Interviewer: The target is a PqqD family protein from Vallitalea: MLITRKMGVIDRFEPEEEEYLLYDSNKNRIKILNKTGAYIWSLIPDNEFINVDDITNELNKKFDTQVGNEKIKEDAKLFVSDLIKGEVVVAREE

The starting nanobody, numbered sequentially along its chain, is: QVQLVESGGGLVQAEGSLRLSCLVSGDVYRVEYMGWYRQAPGKQREFVARITGDGTLNYADSVRGRFTISKDNSKKTLYLQMGSLQPEDTAVYYCRLGSFTIYWGQGTQVTVSS

Designer: All structures and binding effects here are computed, not measured, and may be mistaken.

Interviewer: What happens when the binder's CDR1 takes Arg30 to Gly?

Designer: It is predicted to bind much better. Arg30 lies against the target's Ile72 and Asp75, forming a salt bridge with the latter, whereas Gly30 hydrogen-bonds to Asp75 through its backbone. The binder's Tyr29 loses its hydrogen bond to the target's Asp82, but the binder's Glu32 and Gly98 gain bonds to the target's Thr36 and Asn34, respectively. Removing the side chain may let the loop settle closer. Gly30 carries forward.

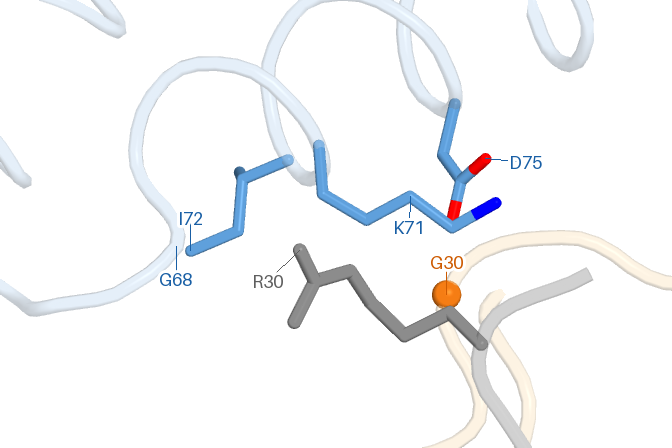
Arg30 to Gly near the target's Ile72 and Asp75, with the old side chain in gray, the new in orange and target residues in blue. Only one of the repeated predictions is pictured each time, with dashes for its possible hydrogen bonds; only those that persist from model to model count as bonds in the text.

Interviewer: What about Arg96 to Leu with Ile102 to Ser, in CDR3?

Designer: That candidate comes out behind in the prediction. Leucine gives up Arg96's salt bridge to the target's Glu19. Ile102 rests against the target's Glu19, Ile32, Leu33 and Asn34 and pairs backbones with Ile32, while serine only grazes Ile32. Either loss could be responsible.

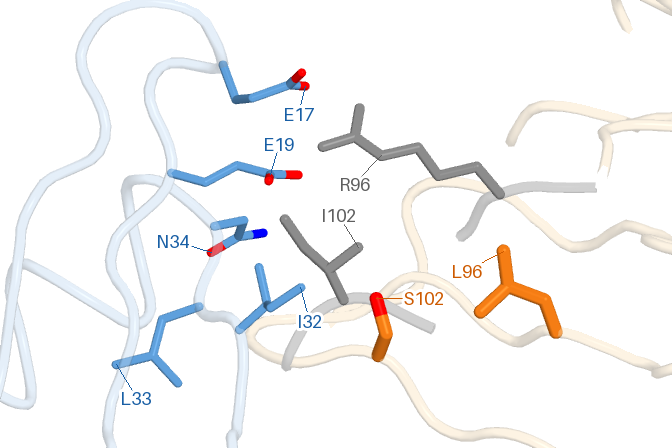
Arg96 to Leu and Ile102 to Ser beside the target's Glu19, Ile32, Leu33 and Asn34.

Interviewer: And Gly98 to Asn with Phe100 to Thr?

Designer: Far less likely to bind, by the model, with no reliable placement on the target. Phe100 normally pairs backbones with the target's Asn34 and nestles among its helix residues Thr36, Gly37, Ile40, Asp75 and Phe79. Threonine may be too small for that space, though Gly98's replacement could also matter.

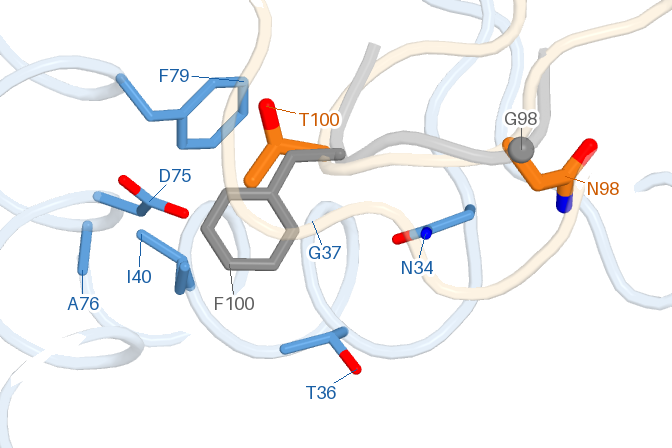
Gly98 to Asn and Phe100 to Thr, overlaid on the earlier pose near the target's Asn34, Ile40 and Phe79.

Interviewer: Suppose the binder has Tyr33 to His and Phe100 to Leu.

Designer: The pair is expected to hurt badly, again leaving the pose uncertain. Tyr33 only brushes the target's Glu19, so I suspect the loss of Phe100's broad ring, which leucine's greasy but smaller side chain may not replace. These mutations aren't separated, however.

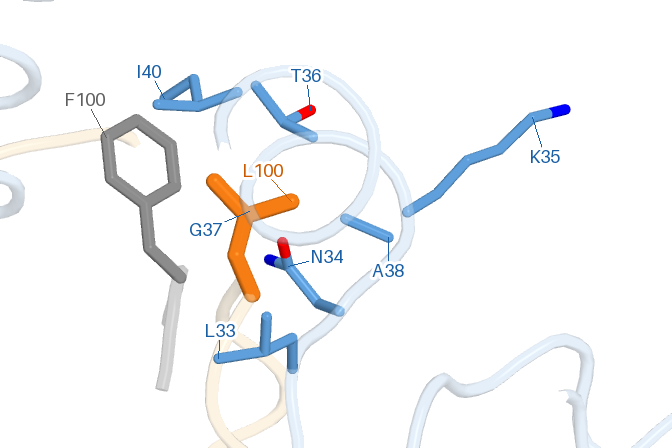
Phe100 to Leu, overlaid on the earlier pose near the target's Asn34, Gly37 and Ile40.

Interviewer: How do Gly98 to Gln and Ile102 to Thr fare?

Designer: They are far inferior by the score. Gln98 loses glycine's backbone bond to the target's Asn34. Thr102 keeps the backbone pairing with the target's Ile32 but packs against that residue alone, so isoleucine's branched shape survives without its reach. The binder's Glu32 also loses its bonds to the target's Asn34 and Thr36.

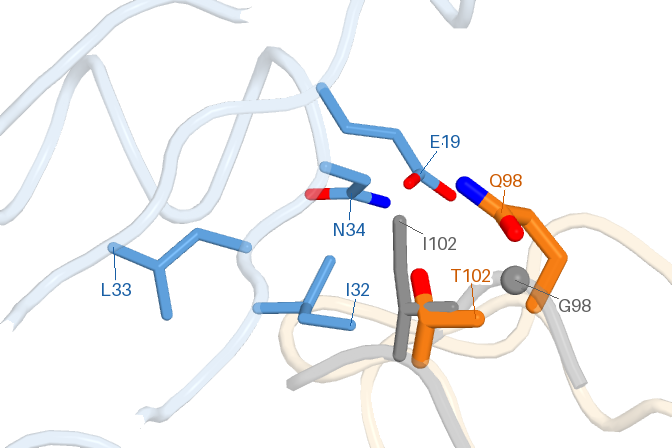
Gly98 to Gln and Ile102 to Thr beside the target's Glu19, Ile32 and Asn34.

Interviewer: What of Thr101 to Tyr with Ile102 to Leu?

Designer: The prediction is about level. Leu102 reproduces isoleucine's contacts. Thr101 touches the target's Lys31, and tyrosine extends to Leu33, Phe79, Asp82 and Leu83, hydrogen-bonding to Asp82. Small losses elsewhere, including Gly98's bond to the target's Asn34, may offset that. The best design so far still has only the Gly30 change.

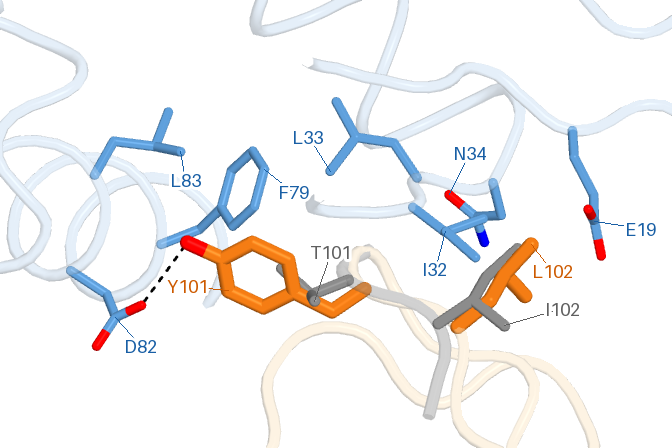
Thr101 to Tyr and Ile102 to Leu near the target's Ile32, Leu33, Phe79 and Asp82.

Interviewer: And Tyr29 to Leu with Thr101 to Glu?

Designer: This candidate is more likely to bind, by the model. Tyr29 meets the target's Asp75 and Leu78, and leucine extends that packing to Phe79 and Asp82 along the same helix. Glu101 adds a salt bridge to the target's positively charged Lys31. Either could supply the gain, and both are kept.

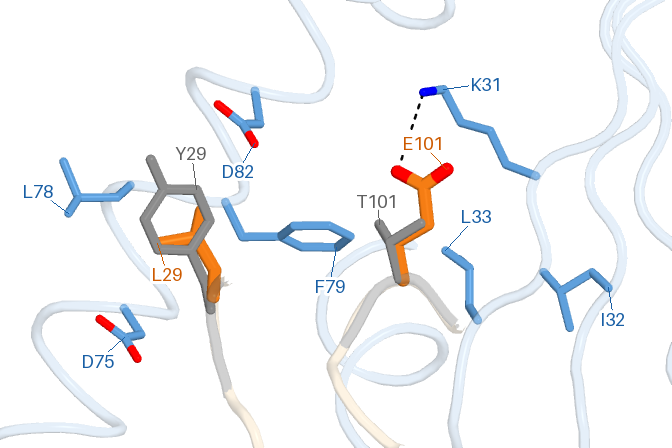
Tyr29 to Leu and Thr101 to Glu near the target's Lys31, Leu78, Phe79 and Asp82.

Interviewer: What does Ile102 to Phe do alone?

Designer: It is predicted to bind much worse. Phenylalanine retains isoleucine's contacts, and the only loss is Gly98's backbone bond to the target's Asn34. The contacts don't explain so large a drop, though a rigid ring may sit awkwardly against this strand.

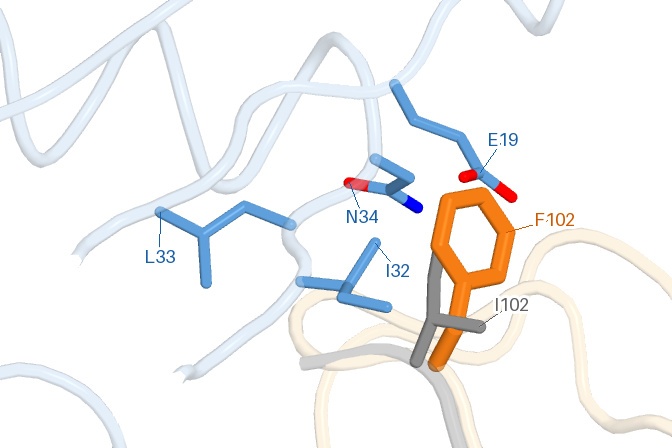
Ile102 to Phe against the target's Glu19, Ile32, Leu33 and Asn34.

Interviewer: How about Ser99 to Gly with Glu101 to Ser?

Designer: They fall far behind in the prediction, without a trustworthy pose. Serine cannot form Glu101's salt bridge to the target's Lys31. Ser99 bonds to the target's Asn34 through its backbone, which glycine could also do, but extra flexibility might unsettle the loop.

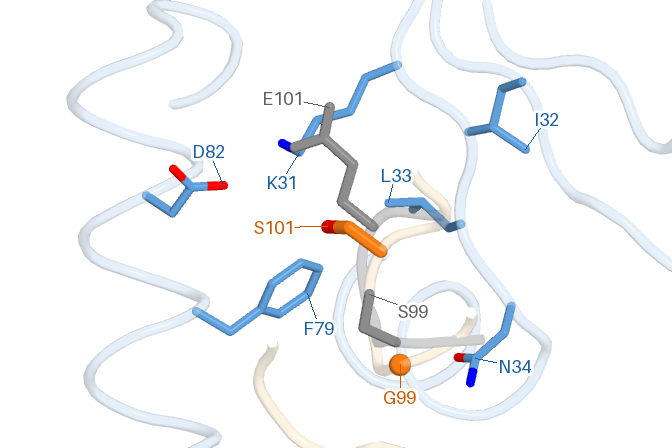
Ser99 to Gly and Glu101 to Ser near the target's Lys31 and Asn34.

Interviewer: Back in CDR1, what about Leu29 to Asn?

Designer: That mutation is expected to hurt greatly. Asparagine hydrogen-bonds to the target's Asp82, but of leucine's packing partners it keeps only Leu78. The binder's Gly30 also loses its bond to the target's Asp75. A short polar side chain apparently covers this helix too poorly for the new bond to compensate.

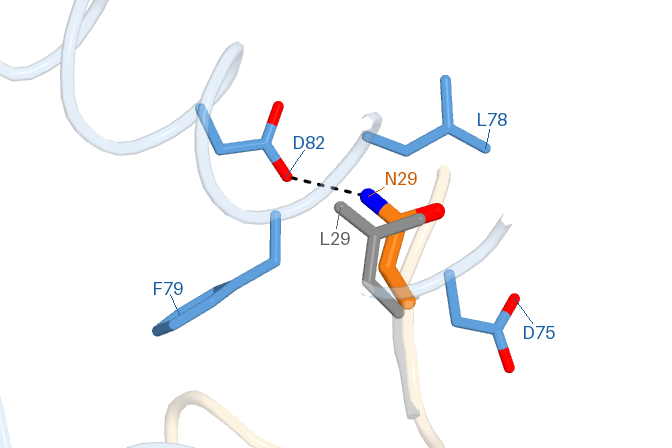
Leu29 to Asn beside the target's Asp75, Leu78, Phe79 and Asp82.

Interviewer: And Leu29 to Val with Ser99 to Asp?

Designer: Much less likely to bind, by the model, which finds no convincing pose. Valine may be too short to span the helix as leucine does, and Asp99 adds a charge where the backbone meets the target's Asn34. Neither can be singled out.

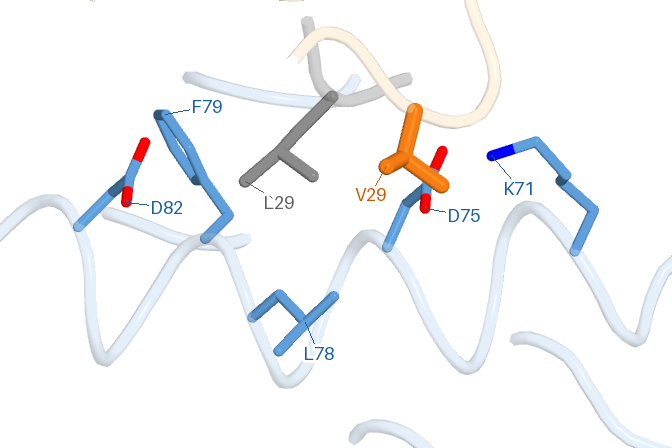
Leu29 to Val, overlaid on the earlier pose near the target's Asp75, Leu78, Phe79 and Asp82.

Interviewer: What comes of Ser99 to Ala with Glu101 to Phe?

Designer: The candidate is greatly inferior by the score. Ala99 keeps the backbone bond to the target's Asn34, though Gly98 loses its own. Phe101 reaches the target's Leu33, Phe79 and Leu83 but sacrifices the Lys31 salt bridge. Charge pairing may matter more than extra packing, or Ser99's hydroxyl may support the loop.

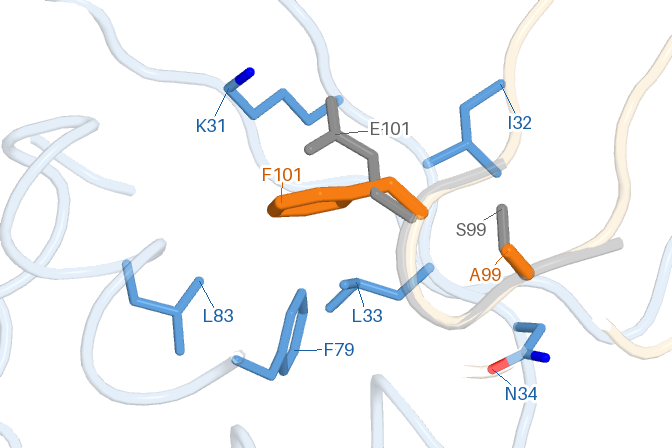
Ser99 to Ala and Glu101 to Phe near the target's Lys31, Leu33, Asn34 and Phe79.

Interviewer: And Leu29 to Arg with Gly98 to Asp?

Designer: Together they come out ahead in the prediction. Arg29 gives up contact with the target's Asp75, but its long chain still lies along Leu78 and Phe79, and its charged tip forms a salt bridge with Asp82. Asp98 hydrogen-bonds to the target's Asn34 in place of glycine's backbone bond, and the binder's Glu101 now also touches the target's Leu33. The credit can't be divided, and both join the best design so far.

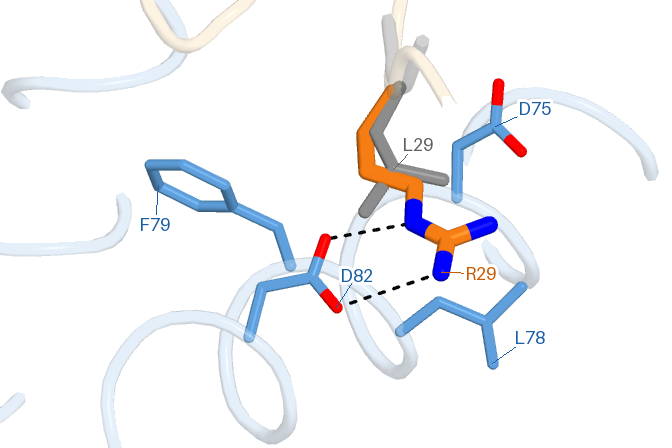
Leu29 to Arg beside the target's Leu78, Phe79 and Asp82.

Interviewer: What about Gly30 to Asn with Asp98 to Ser?

Designer: They are predicted to bind far worse. Asn30 touches the target's Asp75 without glycine's backbone bond, and Ser98 scarcely reaches the target's Asn34. The binder's Arg29 also stops packing against the target's Phe79 and Asp82. A side chain at position 30 may hold CDR1 away, though the lost Asp98 bond could contribute.

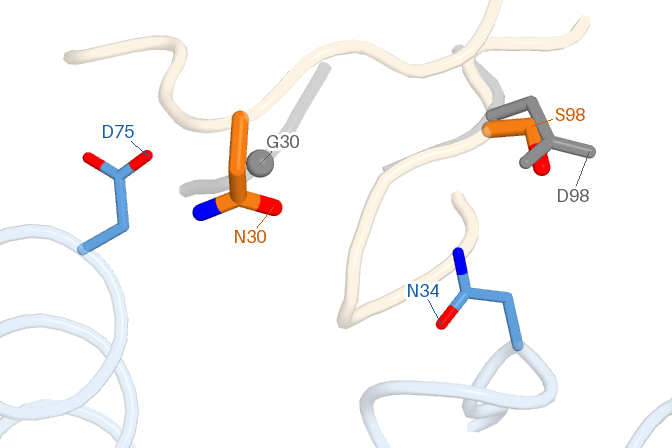
Gly30 to Asn and Asp98 to Ser near the target's Asp75 and Asn34.

Interviewer: How does Ile102 to Tyr do?

Designer: It trails by a wide margin in the prediction, with no dependable pose. Taken with phenylalanine, it suggests that an aromatic ring fits poorly where isoleucine pairs with the target's Ile32 strand.

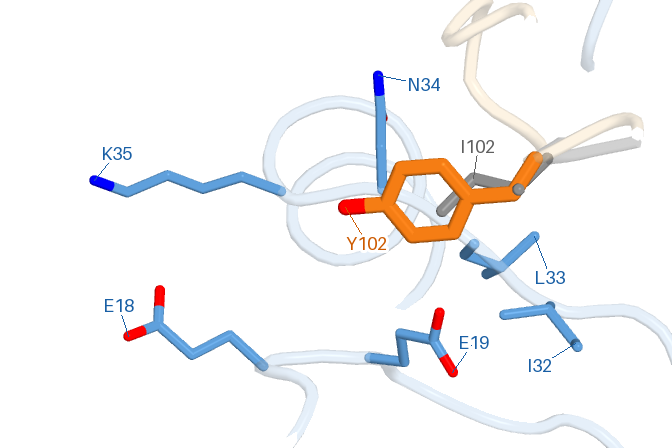
Ile102 to Tyr near the target's Glu19, Ile32, Leu33 and Asn34.

Interviewer: And Phe100 to His?

Designer: Binding is expected to suffer heavily, and the pose becomes uncertain. Phe100, which in this design also contacts the target's Ile72 and Ala76, is changed alone here. Histidine offers a ring, but one probably too small and polar for this largely hydrophobic pocket.

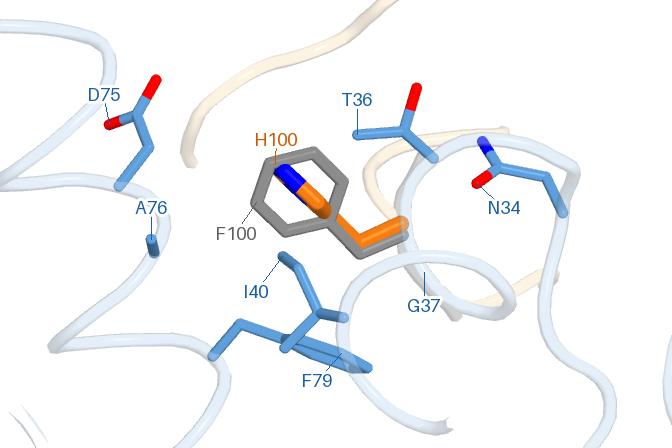
Phe100 to His among the target's Gly37, Ile40, Ala76 and Phe79.

Interviewer: What about Asp98 to Gln with Phe100 to Met?

Designer: This candidate is far inferior by the score and has no clear placement. Flexible methionine may fill the pocket less well than a flat ring, while the longer glutamine may miss Asp98's bond to the target's Asn34. Both could contribute.

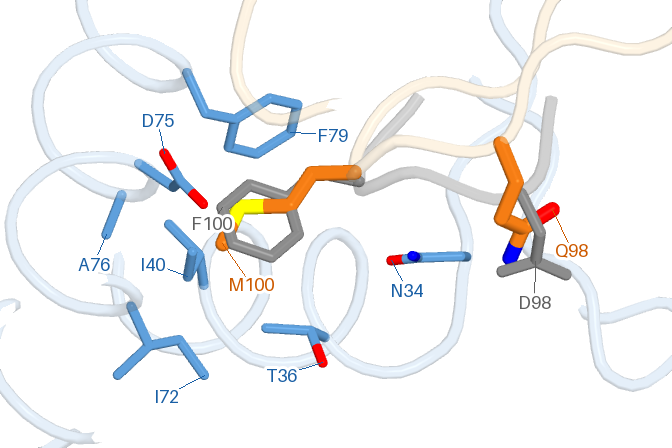
Asp98 to Gln and Phe100 to Met near the target's Asn34, Ile40 and Phe79.

Interviewer: Which design is best overall?

Designer: The one combining Tyr29 to Arg, Arg30 to Gly, Gly98 to Asp and Thr101 to Glu. It has a confidently modelled interface and is predicted to bind far better than the start.

Its sequence is: QVQLVESGGGLVQAEGSLRLSCLVSGDVRGVEYMGWYRQAPGKQREFVARITGDGTLNYADSVRGRFTISKDNSKKTLYLQMGSLQPEDTAVYYCRLDSFEIYWGQGTQVTVSS

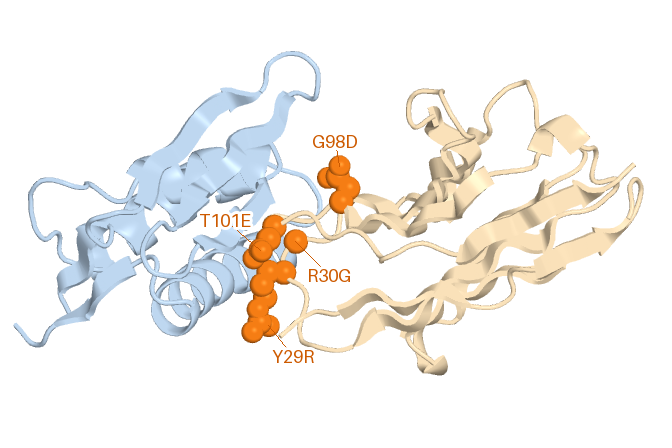
The final complex, with the target in pale blue, the binder in pale orange and side chains that differ from the start as orange spheres.

Interviewer: What does this target want from a binder?

Designer: The predictions favor a CDR3 that pairs backbones with the target's Ile32 and Asn34, placing Phe100 between the helices and a branched aliphatic residue at 102, either isoleucine or possibly leucine. They also favor complementary charges, with the binder's Arg29, Arg96 and Glu101 facing the target's Asp82, Glu19 and Lys31, respectively. Position 29 appears to need enough length to pack along the target's Leu78 and Phe79, while position 30 does best as glycine. The binder's Glu32, Asp98 and Ser99 supply hydrogen bonds around the target's Asn34.

The predictions argue against replacing Phe100, putting aromatic rings at 102 or using a short polar residue at 29. Small polar residues at 102 and replacements for Ser99 also look unfavorable, though those appear only alongside other mutations.